Design review of a minibinder against an Actinomyces Rv3235 family protein

The target was an Rv3235 family protein from Actinomyces, possibly a single domain of it: MSAESPLLPRKPEITNLCQWSIGLARGIMEVLLHIRPYQQLQRWLIPPLYKRLVTIVERDRRAFRREACHPVQWHISQTSQTVVESCVIVAQGEGRHVVSMRLQTFKNRWIVTALDVL

The starting binder was: SIKERIEKLEEFIDTLIKFMQGFHEEVQKKYPNMSEEEQEDAQARLTRMQKMLALLVKELNELKKIEKSQ

All structures were computed, and every effect on binding reflects a prediction of the modelled interface rather than a measurement.

The mutant R45A/K51Y outperformed the starting design in silico and became the template. On the binder's second helix, Arg45 had hydrogen-bonded to the backbone of target Val117, whereas Ala45 only grazed target Asp116. Lys51 had held no steady contact, but Tyr51 rested against target Glu85. Either the added packing or the removal of positive charge may have helped.

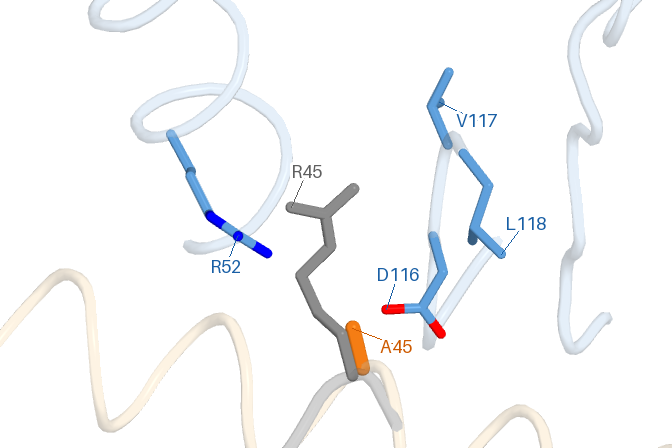
R45A near target Arg52, Asp116, Val117 and Leu118, with the old side chain gray, the new one orange and target residues blue. Throughout, dashed lines are the polar contacts of just the one model drawn; some don't hold up in repeat predictions, and the text doesn't count them.

F12Y/L16V was predicted to be very harmful. On the first helix, Phe12 had lain across target Gln73, Trp74, His75, Cys87 and Ile89, with Leu16 against target Cys87 and Val98. The mutant could not be placed with confidence. Burying a hydroxyl or shortening the leucine could each have spoiled the fit on these strands.

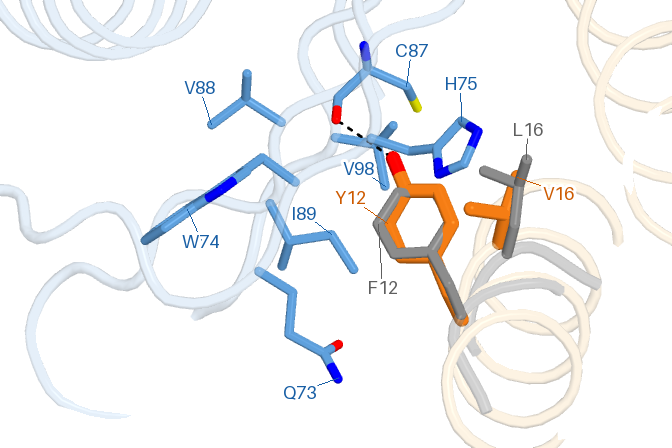
F12Y/L16V with target Gln73, Trp74, His75, Cys87, Val88, Ile89 and Val98.

T15S/F19I/F23Y was expected to be a stronger binder and became the new template. Along the first helix, Ser15 traded threonine's packing on target Ile89 for a hydrogen bond to target Gln73. Ile19 kept phenylalanine's contacts with target Ile89, Arg96 and Val98 but not His97, and Tyr23 still met target Leu118. Binder Leu16, Tyr51 and Leu55 lost touch with target Cys87, Glu85 and Thr79, respectively. Smaller side chains may have seated the helix better, but no change could be credited alone.

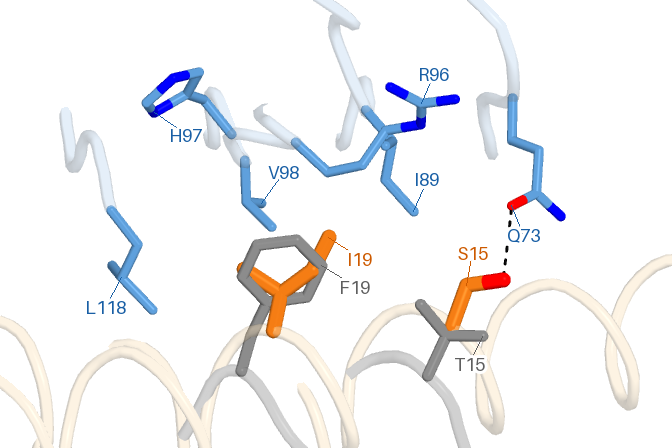
F19I and T15S with target Gln73, Ile89, Arg96, His97, Val98 and Leu118.

G22E/A44N was predicted to be harmless but no improvement, so the template stayed. Neither position contacted the target steadily, before or after. The salt bridge from binder Asp41 to target Arg52 disappeared at no evident cost.

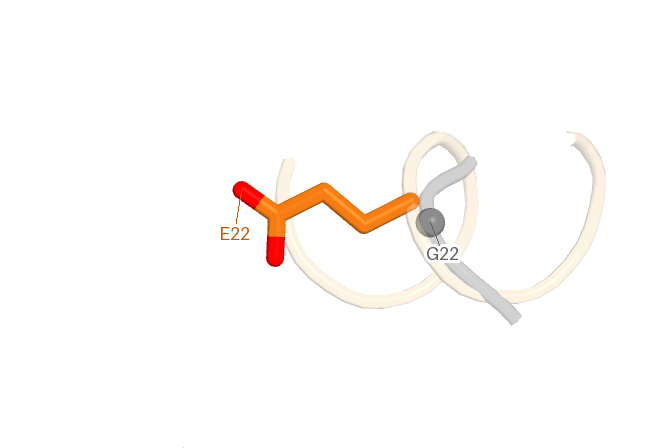
G22E, with no target residue near enough to draw.

E11S/K18E/E26K performed about like the template in silico and was not kept. On the first helix, Ser11 hydrogen-bonded to target Gln73, which Glu11 had only brushed. Glu18 formed a salt bridge with target Arg96 where lysine had had no partner, and position 26 stayed out of contact. Such polar links may gain little over contact with water.

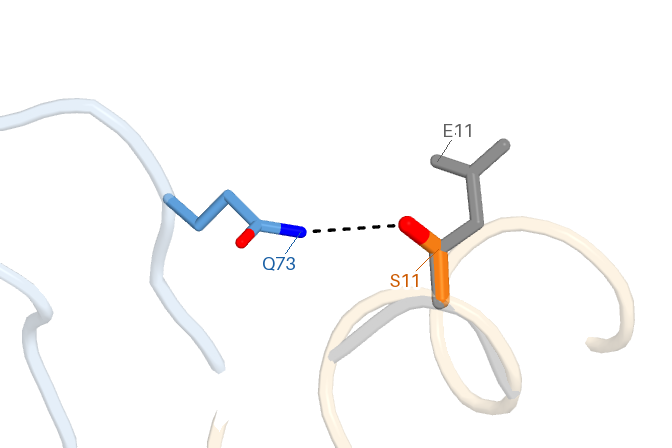
E11S beside target Gln73.

For K18E/G22E/A44N, the prediction was again neutral. Both glutamates paired with target Arg96 from previously idle positions, Asn44 found no partner, and binder Asp41 lost its bridge to target Arg52. Matching the charge of Arg96 did not displace the template.

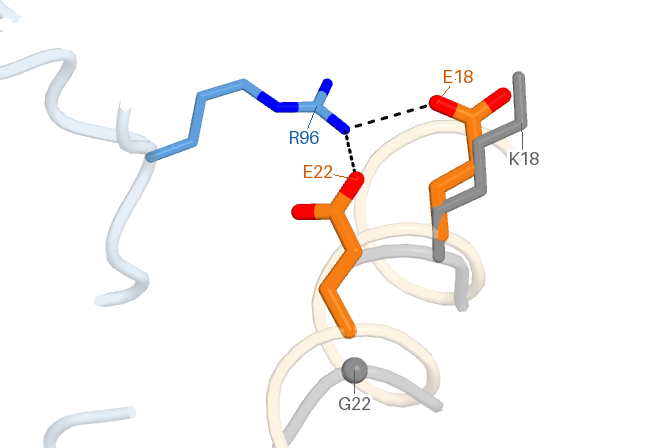
K18E and G22E beside target Arg96.

R48N/M52Q was expected to be a much weaker binder. On the second helix, Arg48 had packed against target Asp116 and formed a salt bridge with it, despite the like charge of target Arg52 nearby. Binder Met52 had leaned on target Glu85. Neither amide held a contact, and the binder docked differently, suggesting that at least one of these long side chains had secured the helix.

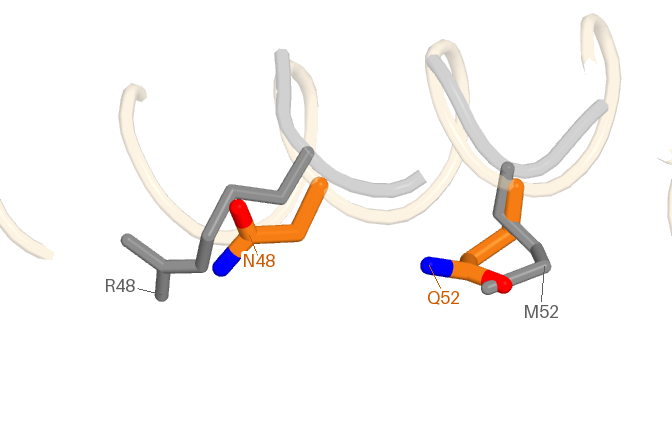
R48N/M52Q, with the old binder overlaid on the new pose and no target residue close enough to show.

F12L/M52E/L56Y underperformed badly in silico. The binder shifted to another pose, losing the broad Phe12 patch, the Met52 contact with target Glu85 and the Leu56 contact with target His75. Plausible causes were the missing ring at position 12, repulsion between binder Glu52 and target Glu85, and the bulk of Tyr56.

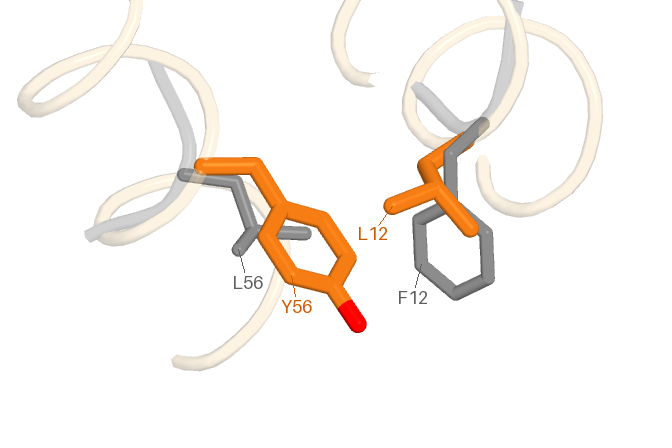
F12L and L56Y, with the old binder superposed on the new pose and no target residue within drawing range.

Little change in binding was predicted for R5F/E37D/L63S, which was set aside. Near the binder's N terminus, Phe5 reached target His75, as arginine had not. The shorter Asp37 lost glutamate's salt bridge to target Arg59, position 63 remained free, and binder Leu55 gained packing on target Thr79 and Glu85. These differences were either minor or offset one another.

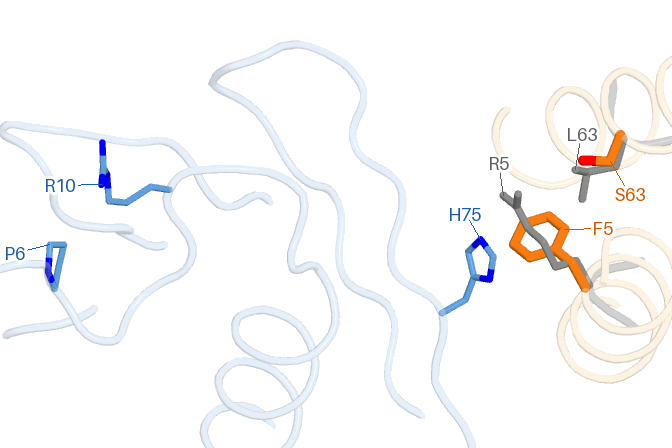
R5F and L63S with target Pro6, Arg10 and His75.

F12W/D41E/E62A was predicted to be severely harmful. Trp12 touched the same target residues as Phe12, though binder Leu9 came off target His75. Position 41 switched its salt bridge from target Arg52 to Arg59, which binder Glu38 also engaged, and position 62 made no contact either way. The contacts did not explain so large a loss, although the bigger ring may have fitted poorly.

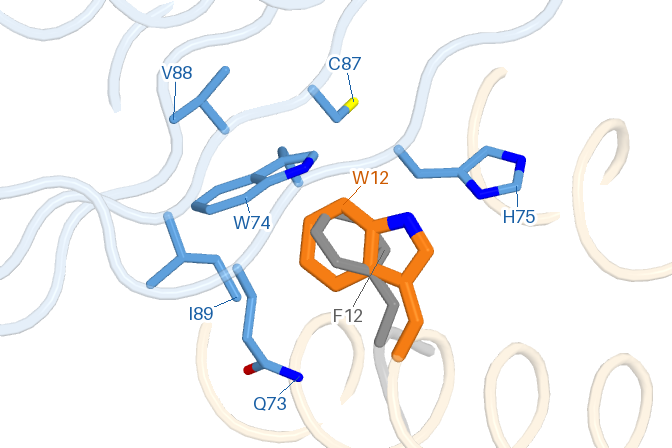
F12W against target Gln73, Trp74, His75, Cys87, Val88 and Ile89.

M49A/E62K came out level with the template in silico and was not adopted. On the second helix, Ala49 retained methionine's contact with target Leu118 but not Ser100, and Lys62 had no partner. Binder Leu55 settled onto target Thr79 and Glu85, while binder Arg48 approached the like-charged target Arg102. Methionine's length appeared dispensable.

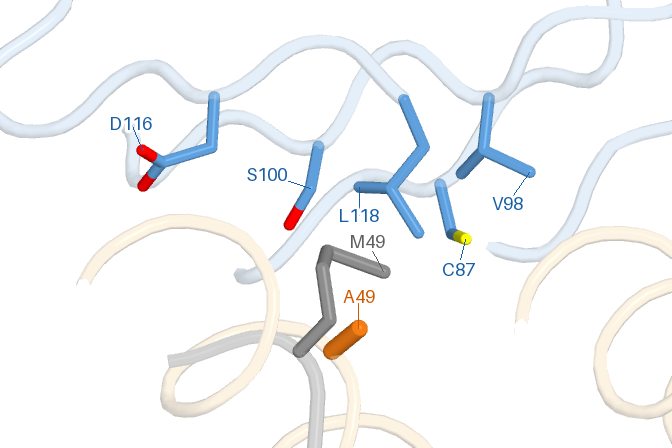
M49A with target Cys87, Val98, Ser100, Asp116 and Leu118.

R5N/S15W was expected to bind about as well as the template, which remained in place. Position 5 stayed clear of the target. Trp15 exchanged serine's hydrogen bond to target Gln73 for packing on target Ile89 and Arg96, while binder Glu11 took over at Gln73 and the Asp41 bridge lapsed. Position 15 evidently had room for a large ring.

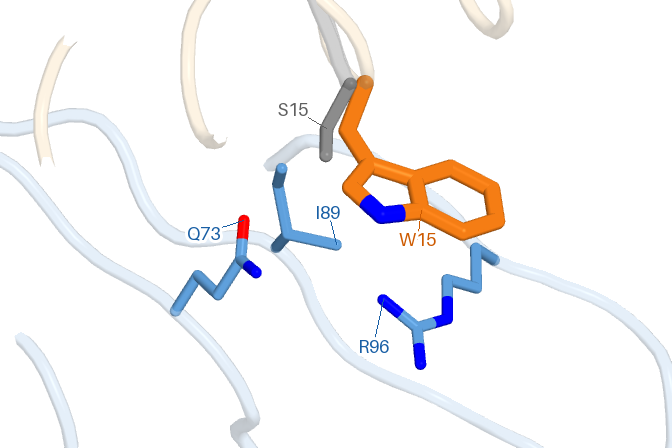
S15W with target Gln73, Ile89 and Arg96.

R5I/D41Y was predicted to be harmless, with no gain to carry forward. Ile5 made no steady contact. Tyr41 lay against target Arg52 in place of aspartate's salt bridge, further suggesting that this charge pair was optional.

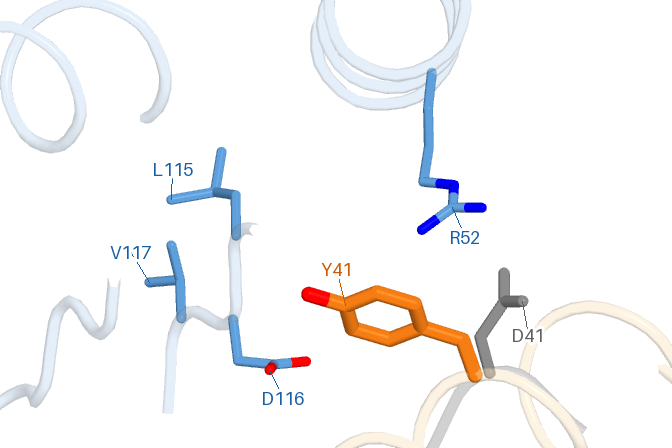
D41Y with target Arg52, Leu115, Asp116 and Val117.

R5Q/M49A/E62K roughly matched the template in silico without replacing it. Ala49 again kept only target Leu118, and positions 5 and 62 remained unengaged. Binder Arg48 added a salt bridge to target Glu85 and hydrogen bonds to target Ser100 and the Met101 backbone, perhaps using space vacated by the binder's methionine.

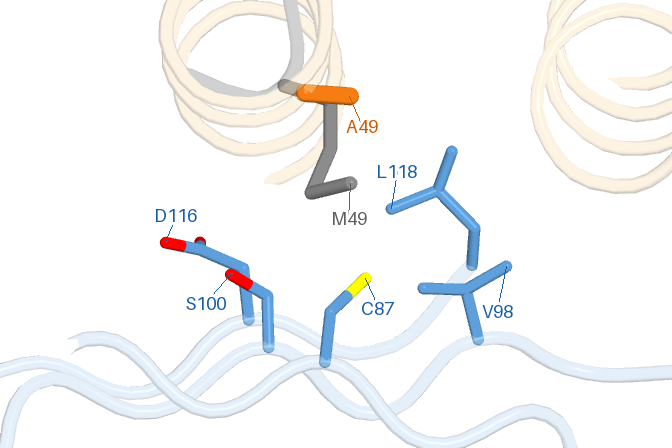
M49A amid target Cys87, Val98, Ser100, Asp116 and Leu118.

E59F/E62A/L63A was expected to be a weaker binder. Late in the second helix, Glu59 had hydrogen-bonded to target His75 and Ser77, whereas Phe59 could only lie against them. Positions 62 and 63 had no steady contacts before or after, so the lost hydrogen bonds were the likeliest cause, though E62A had also appeared in an earlier unfavorable mutant.

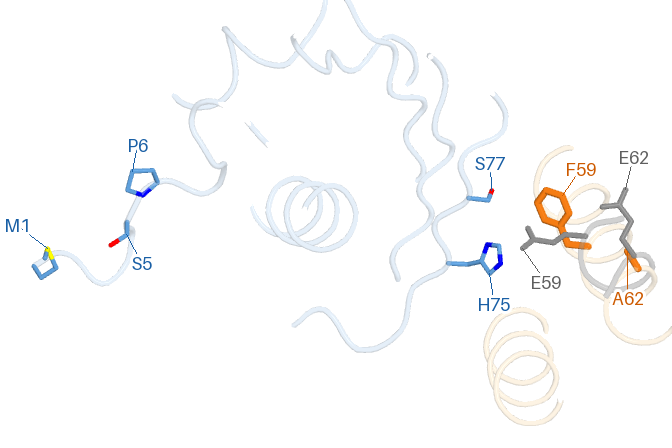
E59F and E62A with target Met1, Ser5, Pro6, His75 and Ser77.

F12M/R48V/E62D fell far below the template in silico. The binder took a different pose in which none of the new side chains held the target. Flexible methionine may have been a poor substitute for the flat Phe12 ring, and valine could not reproduce the Arg48 salt bridge to target Asp116.

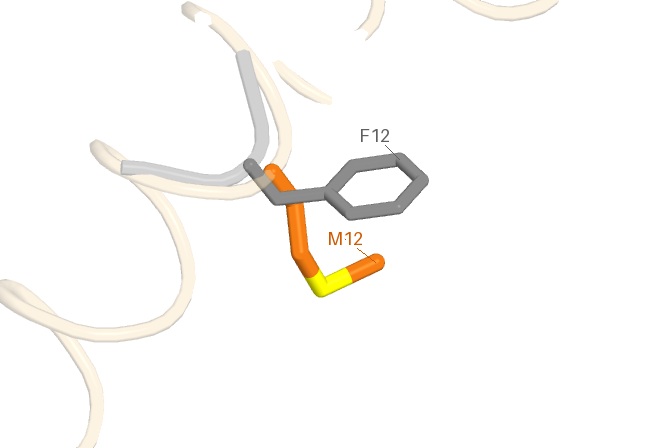
F12M, with the old binder laid over the new pose and no target residue near enough to appear.

The predicted effect of S15A/I66E was negligible, and the template was retained. Ala15 gave up the hydrogen bond to target Gln73 and only skimmed that residue and Ile89, while position 66 stayed off the interface. The serine hydroxyl therefore seemed unnecessary.

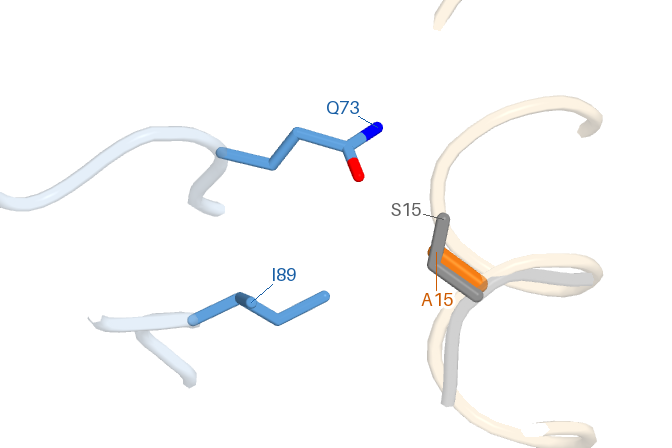
S15A beside target Gln73 and Ile89.

A much weaker binder was expected from L9R/F12L/I19Q. The pose changed, and the first helix lost the Leu9 contact with target His75, the Phe12 patch, and the Ile19 contacts with target Ile89, Arg96 and Val98. Making this face more polar while removing its central ring probably undid the packing.

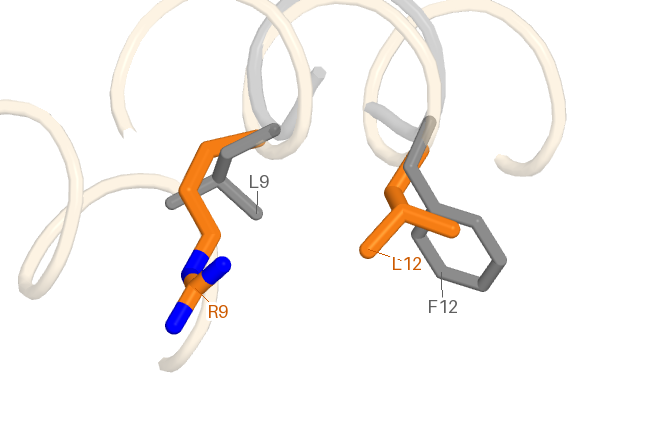
F12L and L9R, with the old binder aligned to the new pose and no target residue close enough to draw.

The best design carried R45A/K51Y and T15S/F19I/F23Y. It far outperformed the starting design in silico, and its interface was predicted with confidence.

Its sequence was: SIKERIEKLEEFIDSLIKIMQGYHEEVQKKYPNMSEEEQEDAQAALTRMQYMLALLVKELNELKKIEKSQ

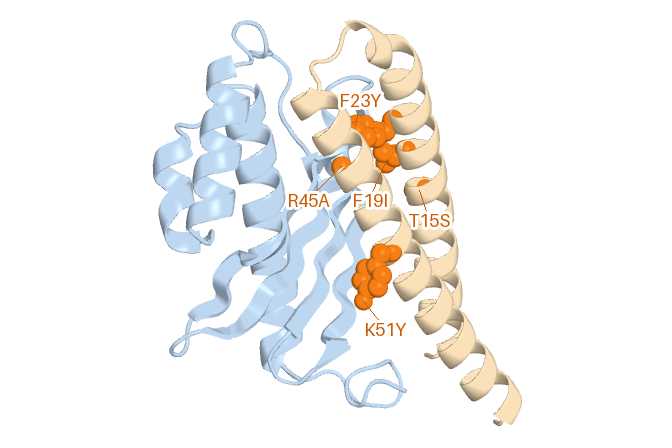
The final complex, with the target pale blue, the binder pale orange and side chains that differ from the start as orange spheres.

Overall, the predictions favored a largely nonpolar first helix lying across the target's strands. Its apparent anchor was Phe12, on target Gln73, Trp74, His75, Cys87 and Ile89. Every mutant with tyrosine, tryptophan, leucine or methionine there fared far worse, although each also carried other changes. Around it, the favored residues were Leu9 on target His75, Leu16 on target Val98, Ile19 on target Ile89, Arg96 and Val98, and Tyr23 on target Leu118.

On the second helix, the predictions favored a long, positive Arg48 at target Asp116, uncharged Met52 at target Glu85, aliphatic Leu56 at target His75, and hydrogen-bonding Glu59 at target His75 and Ser77. Ala45 and Tyr51 helped as a pair, though neither held a steady contact in the final model. Mutants that shortened Arg48, made the packing residues polar or put a ring at position 59 were disfavored, always as combined changes. Binder position 15 accepted small or large side chains, and position 49 accepted alanine. Salt bridges to target Arg52 and Arg59 appeared optional, and adding them at target Arg96 brought no predicted gain.